# Shaping a nanobody against an HNH endonuclease

The binder, a nanobody, covers a patch of strands and loops on an HNH endonuclease from Segatella copri, where aromatic and aliphatic side chains lie beside a pair of aspartates. All structures and outcomes here come from computer modelling, so they are plausible but untested.

Target, possibly one domain of the protein: MATERRDFTKEEINYAWSRAIVVENVDNRKWRQDYAGAWICRDAYGDVNSEYGWEIDHQKPLALGGTYDLDNLFPLQWNNNRTKGDDYPIWKTSISSFFDDNINEEKYWKAKEKNK

Starting nanobody: QVQLQESGGGTVQPGGSLKLSCSAAPEISSSIKAMGWFRQAPGQEREFVAGISYPPGRTYYADSVKGRFTISRDNAMNAVYLQMNSVKAEDTAVYYCAASRRSRFYDSAESYDYWGQGTQVTVSS

Predicted complex (target, then binder):
């Protein structure tokens, strides 16, 4: 059976947020970074009108056999999520940060294979 | 006339506490992305004390004040505060509020677009 796309549960949203990078000297209940370094705001989940909007990424996309297992769920700033798309196991992101500003910065990523 | 207005300066005994406030005029408040405090003692260069960005509200401190001073910001008022605890004679200076139109924070005075007139803090026995 193919995994159907569905809305994320509150548990999945909270888990994905818990994986965001904690930064010193900010309120980490509200502000963290995705793994590319882009600032994201907890209250801006799903908000594509905010530069701090973020989504949950199936790192291995559903189209490529990924699942809703928690270890496959990562927070991404929404532009980073669009830049990644369904690319796997190599992808790029387009937004990072310098100091407290989100900036355009391309980065390349490779998933670590975990078999056995 | 005044784009940033400091208040709360005065005389305090060593080991005491003092809270400085700074507010931005309405004309500039929507453009401000960071605020900070600098200080200058007679015969010295102006030095960075503390800063805060908005967003994400990240705070920065000079090593000489870490653990003793706390910067905070009132988002609704576009105001910044400096809580000075455990003050020392070395803290005696004119304290200047500063603001920048960029979220980037610099510990260099040249990075700031707006400055207050300063408020004197004197630590004396």
């Amino acid at each position: 059976m193919a995994t159907e796309r569905r809305d994320f549960t509150k548990e999945e949203i909270n888990y994905a947020w818990s994986r965001a990078i904690v930064v010193e000297n900010v309120d980490n209940r509200k502000w963290r970074q995705d793994y590319a370094g882009a600032w994201i705001c907890r209250d801006a989940y799903g908000d594509v009108n905010s530069e701090y909007g973020w989504e949950i990424d199936h790192q291995k996309p559903l189209a490529l056999g990924g699942t809703y297992d928690l270890d496959n769920l990562f927070p991404l700033q929404w532009n980073n999520n669009r830049t990644k798309g369904d690319d796997y196991p190599i992808w790029k992101t387009s937004i990072s940060s310098f100091f407290d500003d989100n900036i355009n910065e391309e980065k390349y990523w490779k998933a670590k294979e975990k078999n056995k | 006339q005044v784009q940033l207005q400091e208040s709360g300066g005065g005389t305090v005994q060593p080991g005491g506490s003092l809270k400085l406030s700074c507010s931005a005029a309405p004309e500039i408040s929507s453009s401000i992305k960071a605020m900070g405090w600098f200080r200058q003692a007679p015969g010295q260069e102006r030095e960075f004390v503390a800063g805060i960005s908005y967003p994400p509200g990240r705070t920065y401190y000079a090593d000489s004040v870490k653990g003793r001073f706390t910067i905070s910001r009132d988002n609704a008022m576009n105001a910044v505060y400096l809580q000075m605890n455990s003050v020392k004679a070395e803290d005696t200076a004119v304290y200047y509020c500063a603001a920048s139109r960029r979220s980037r924070f610099y510990d260099s005075a040249e990075s700031y677009d707006y400055w207050g007139q300063g408020t004197q803090v004197t630590v004396s026995s």

Numbering runs sequentially along each chain, with no antibody scheme. At the start, the binder's CDR2 loop meets the target's Val23, Asn25, Val26, Trp31, Trp39, Tyr52 and Asp100, while CDR3 meets Phe98, Phe99 and Asp101. Each step mutates the best design so far and is compared with it.

## 1. What does R58G do in CDR2?

Computed binding goes down sharply. The binder's Arg58 lies against the target's Val23, Asn25 and Val26 and forms a salt bridge with Asp100. Glycine has no side chain to do either job, and the model finds no reliable placement for the variant. Arg58 stays.

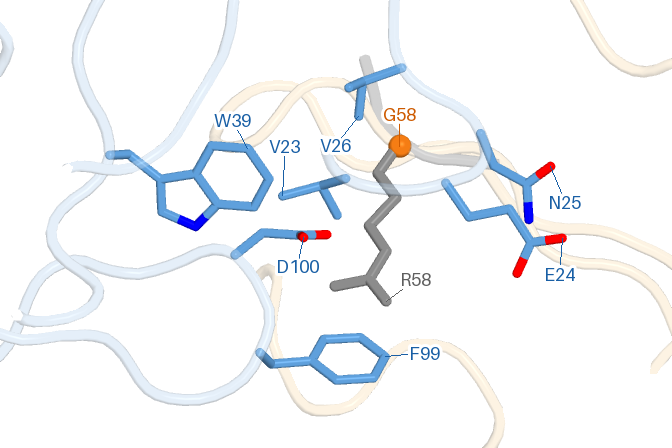
R58G is overlaid on the earlier pose near Val23, Asn25, Val26 and Asp100, with the old side chain gray, the new residue orange and the target's residues blue. Dashes in these pictures mark polar contacts in a single prediction; the description keeps to bonds found in a majority of the models.

## 2. How do S103H and F105H fare together in CDR3?

Computed binding stays about level. The binder's Ser103 hydrogen-bonds to the target's Asp101, while His103 touches and hydrogen-bonds to both Asp100 and Asp101. His105 rests against the target's Phe99, as phenylalanine does. The added contacts bring no net gain, though the two mutations could be offsetting each other. Neither is kept.

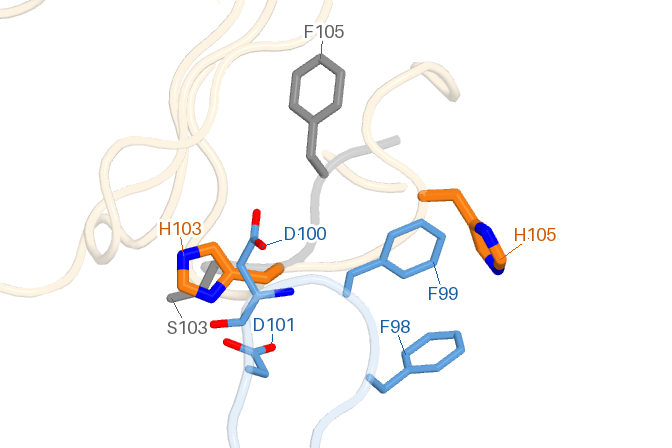
S103H and F105H are shown with the target's Phe98, Phe99, Asp100 and Asp101.

## 3. What happens with R58I?

The variant is predicted to bind far more weakly, and its position on the target becomes uncertain. Isoleucine could in principle suit the target's Val23 and Val26, but it is short, branched and uncharged, so it cannot reproduce arginine's salt bridge to Asp100. It is set aside.

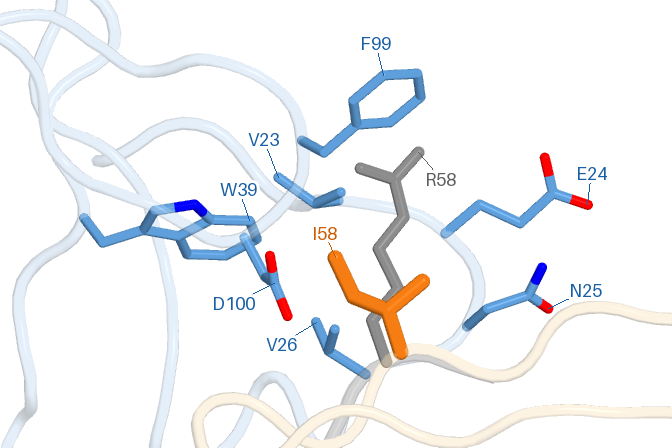
R58I is shown near the target's Val23, Asn25, Val26 and Asp100.

## 4. What comes of pairing Y54W with Y106P?

The pair is expected to help. Position 54 in CDR2 has no lasting target contact as either tyrosine or tryptophan. In CDR3, Tyr106 only grazes the target's Phe99, whereas Pro106 sits against it. The binder's Ser103 also trades its hydrogen bond to Asp101 for contact with Asp100, including a backbone-to-backbone hydrogen bond.

Proline's rigid ring may steady the loop against the aromatic side chain, but neither mutation is tested alone, so the credit cannot be divided. Both are carried forward.

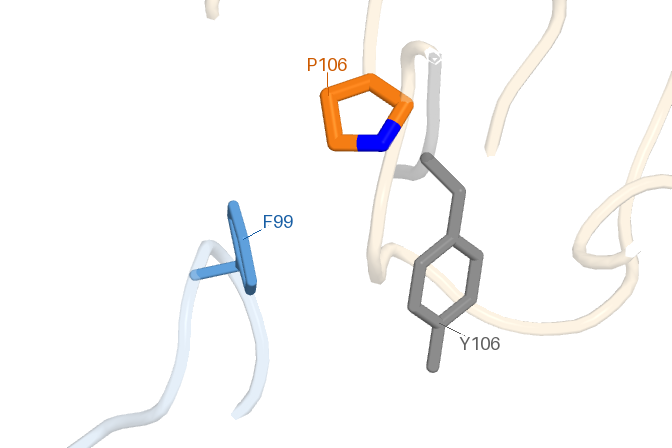
Y106P is shown beside the target's Phe99.

## 5. How does R58W change things?

Computed binding falls steeply, leaving no dependable model of the complex. Tryptophan offers a broad surface in place of arginine's contacts with the target's Val23, Asn25 and Val26, but it is rigid and brings no charge for Asp100. Bulk alone seems a poor substitute, and Arg58 remains.

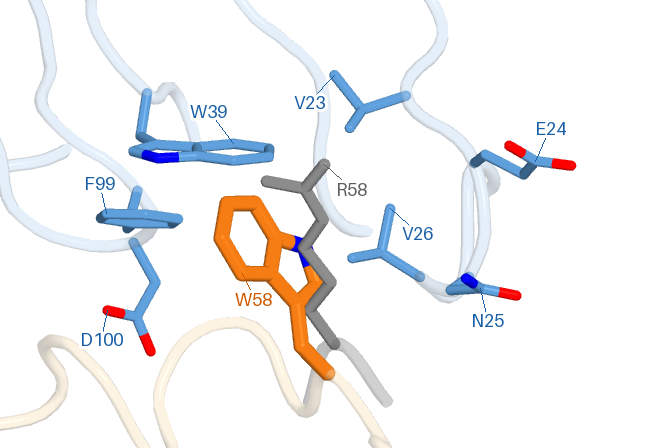
R58W is shown near the target's Val23, Asn25, Val26 and Asp100.

## 6. What is the effect of S103R?

This design is predicted to bind much more tightly. Arg103 keeps serine's contact and backbone hydrogen bond with the target's Asp100, and extends to Asp101 to form a salt bridge. A long, positive side chain suits this acidic pair. Histidine, which is mostly neutral, reaches both residues in step 2 without a net gain, hinting that charge matters, although that variant also carries F105H. S103R joins the best design so far.

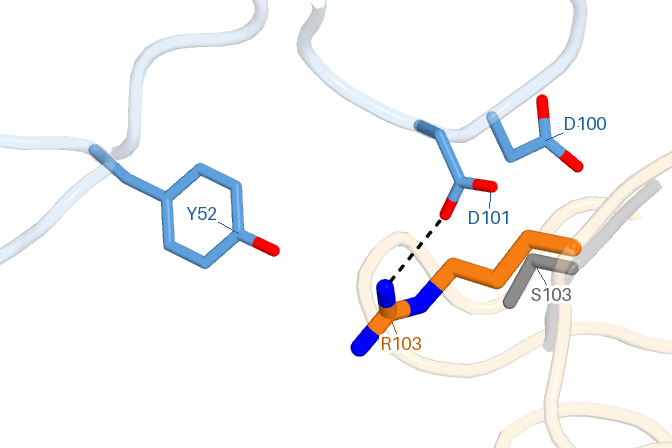
S103R is shown with the target's Tyr52, Asp100 and Asp101.

## 7. Where do P55E and G57Y lead?

Together they are expected to hurt badly, and the model cannot settle on a bound arrangement. The binder's Pro55 nestles against the target's Trp31 and Tyr52, while Gly57 just brushes Asn25 and Val26. Glutamate would put a charge against aromatic rings, and tyrosine may crowd or distort the CDR2 turn. Either could be responsible, and both are dropped.

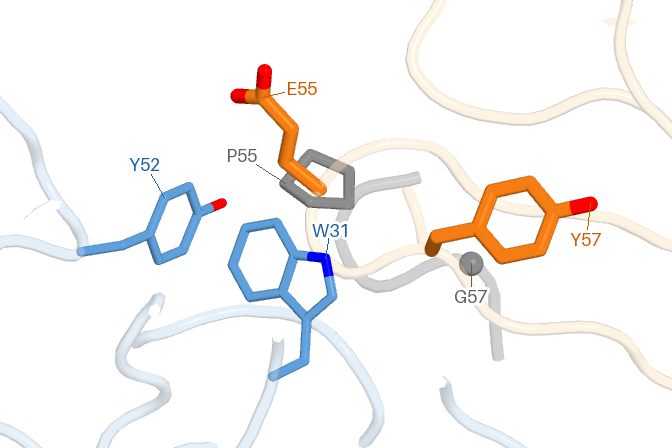
P55E and G57Y are shown with the target's Trp31 and Tyr52.

## 8. What about R58F?

Predicted binding is again much weaker, with no trustworthy placement on the target. Phenylalanine is smaller than tryptophan but likewise cannot pair with the target's Asp100. With isoleucine, these results suggest that hydrophobic surface cannot replace arginine's mix of reach and charge. The mutation is not kept.

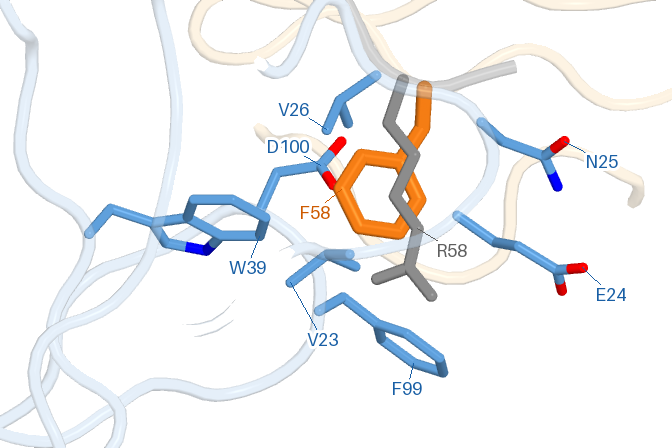
R58F is shown near the target's Val23, Asn25, Val26 and Asp100.

## 9. How do G57N and R102H play out?

Computed binding goes down. Asn57 skims the target's Asn25 and Val26 just as glycine does. In CDR3, Arg102 has a glancing contact with Asp101 that His102 does not sustain, and the neighbouring Arg103 loses its backbone hydrogen bond to Asp100. Less positive charge near the aspartates, or a strained CDR2 turn, could explain the decline. Neither mutation goes forward.

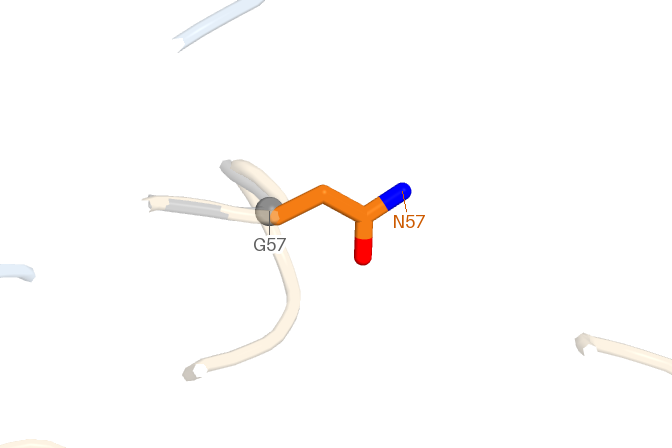
G57N is shown with no target residue close enough to be drawn.

## 10. What does S53R do in CDR2?

It is expected to hurt. Arg53 replaces serine's hydrogen bond to the target's Asp100 with a salt bridge. The binder's Tyr60 gains contact with Phe99 and Asp100, and Arg103 swaps its backbone-to-backbone bond for another hydrogen bond to the Asp100 backbone.

However, Arg58 loses its salt bridge to Asp100, and Arg104 loses its own to Asp101. The long newcomer appears to disturb a network that small serine fits into, so Ser53 stays.

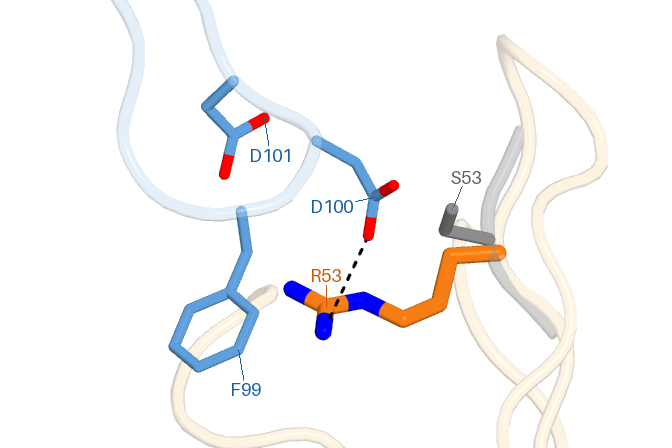
S53R is shown with the target's Phe99, Asp100 and Asp101.

## 11. And what does S53K do?

Computed binding drops a long way. Lys53 also exchanges serine's hydrogen bond for a salt bridge with the target's Asp100, but CDR3 loosens: Arg103 loses its backbone bond to Asp100, Arg104 its salt bridge to Asp101, and Pro106 its contact with Phe99. As with arginine, a long positive side chain here seems to cost more than it adds. Serine is retained.

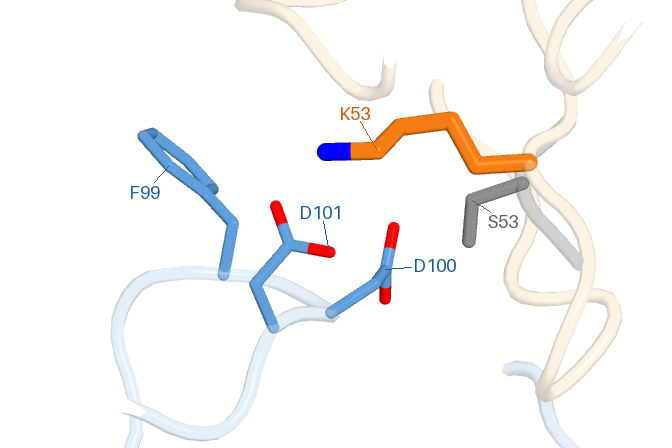
S53K is shown with the target's Phe99, Asp100 and Asp101.

## 12. What follows from P55A with R58D?

The variant is predicted to bind far more weakly, and how it would sit is unclear. Alanine offers the target's Trp31 and Tyr52 less surface than proline does. Aspartate at 58 would face the target's Asp100 with a like charge. Losing Arg58 is damaging enough in other steps that the effect of P55A cannot be judged. Both are discarded.

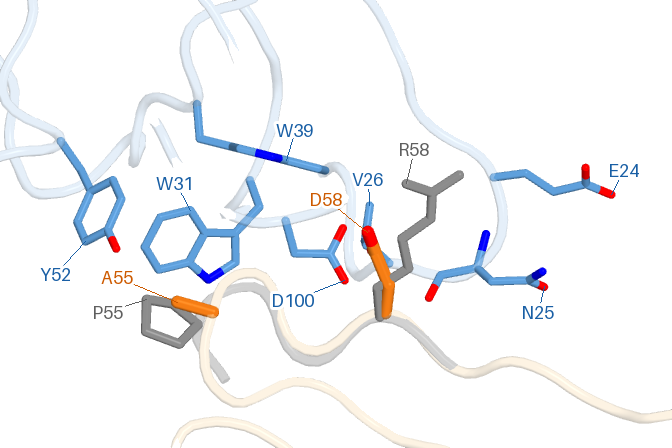
P55A and R58D are overlaid on the earlier pose near the target's Asn25, Val26, Trp31, Tyr52 and Asp100.

## 13. How does the design respond to R103S and A109P?

Computed binding goes down markedly. Ser103 keeps the backbone bond to the target's Asp100 and hydrogen-bonds to Asp101 through its own backbone, but the salt bridge is gone. Position 109 makes no regular target contact as alanine or proline. Undoing step 6 probably explains much of the loss, though proline may also affect the loop. Neither is adopted.

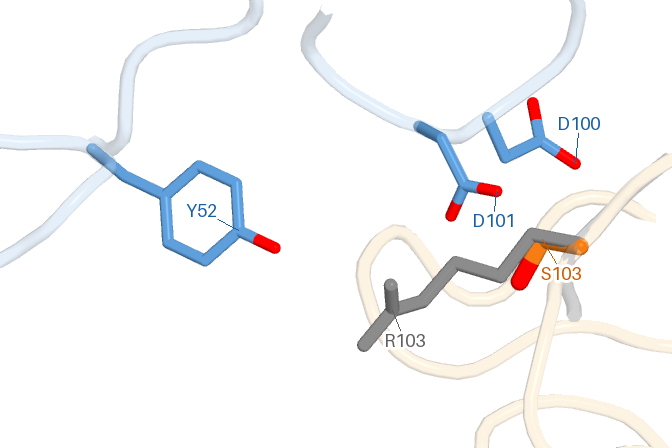
R103S is shown with the target's Tyr52, Asp100 and Asp101.

## 14. What does R102K bring?

Predicted binding is essentially unchanged. Lysine, like arginine, is positive and only grazes the target's Asp101, so this peripheral position seems to accept either. Arg102 stays.

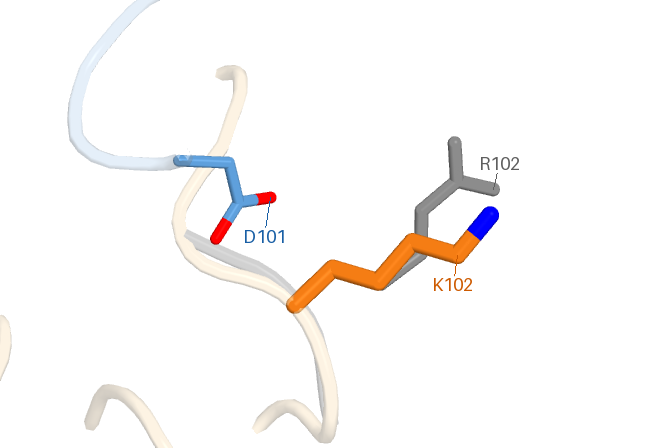
R102K is shown beside the target's Asp101.

## 15. What results from R58K and R103F?

The pair is expected to hurt greatly, and no credible bound arrangement emerges. Phenylalanine at 103 cannot form arginine's salt bridge with the target's Asp101. Lysine at 58 keeps the charge for Asp100 but lacks arginine's flat, hydrogen-bonding tip. Because both change at once, it remains open whether lysine alone would be tolerated. Both arginines stay.

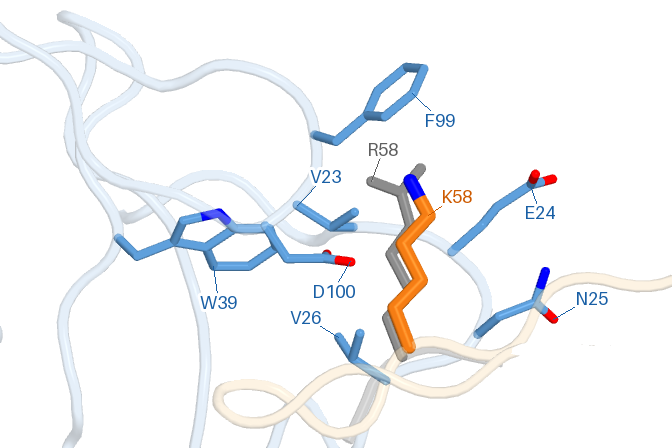
R58K is shown near the target's Val23, Asn25, Val26 and Asp100.

## Which design comes out best, and what does the target want?

The best design comes from step 6 and carries Y54W, S103R and Y106P. It is predicted to bind far more tightly than the starting nanobody, with a confidently modelled interface.

Final nanobody: QVQLQESGGGTVQPGGSLKLSCSAAPEISSSIKAMGWFRQAPGQEREFVAGISWPPGRTYYADSVKGRFTISRDNAMNAVYLQMNSVKAEDTAVYYCAASRRRRFPDSAESYDYWGQGTQVTVSS

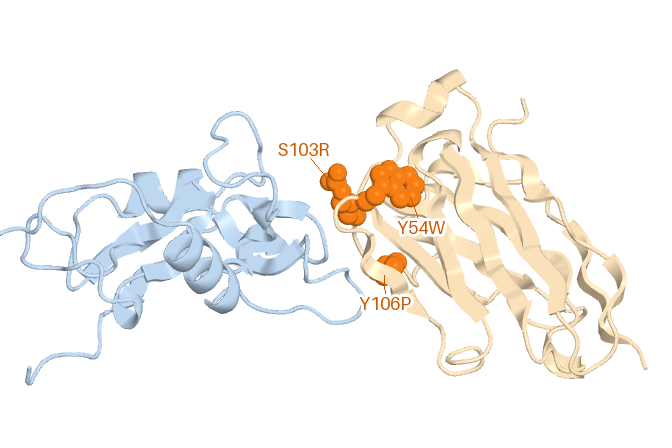
The whole final complex shows the target in pale blue, the binder in pale orange and the side chains that differ from the start as orange spheres.

The predictions favor well-placed arginines around the target's aspartates. The binder's Arg58 pairs with Asp100 while lying along Val23, Asn25 and Val26, and Arg103 and Arg104 pair with Asp101. Small, polar Ser53 hydrogen-bonds to Asp100, as does Tyr60, and the backbone of Thr59 bonds to Asn25.

On the target's hydrophobic surface, the favored design uses ring-shaped side chains: Pro55 against Trp31 and Tyr52, Pro56 against Val26, Trp31 and Trp39, Phe105 against Phe98 and Phe99, and Pro106 against Phe99. The support for these is less direct, since none is changed alone.

The predictions argue against glycine or hydrophobic residues at 58, long positive side chains at 53 and giving up arginine at 103. More tentatively, they favor keeping Pro55 and Gly57. A new salt bridge is expected to help where it leaves the surrounding contacts intact.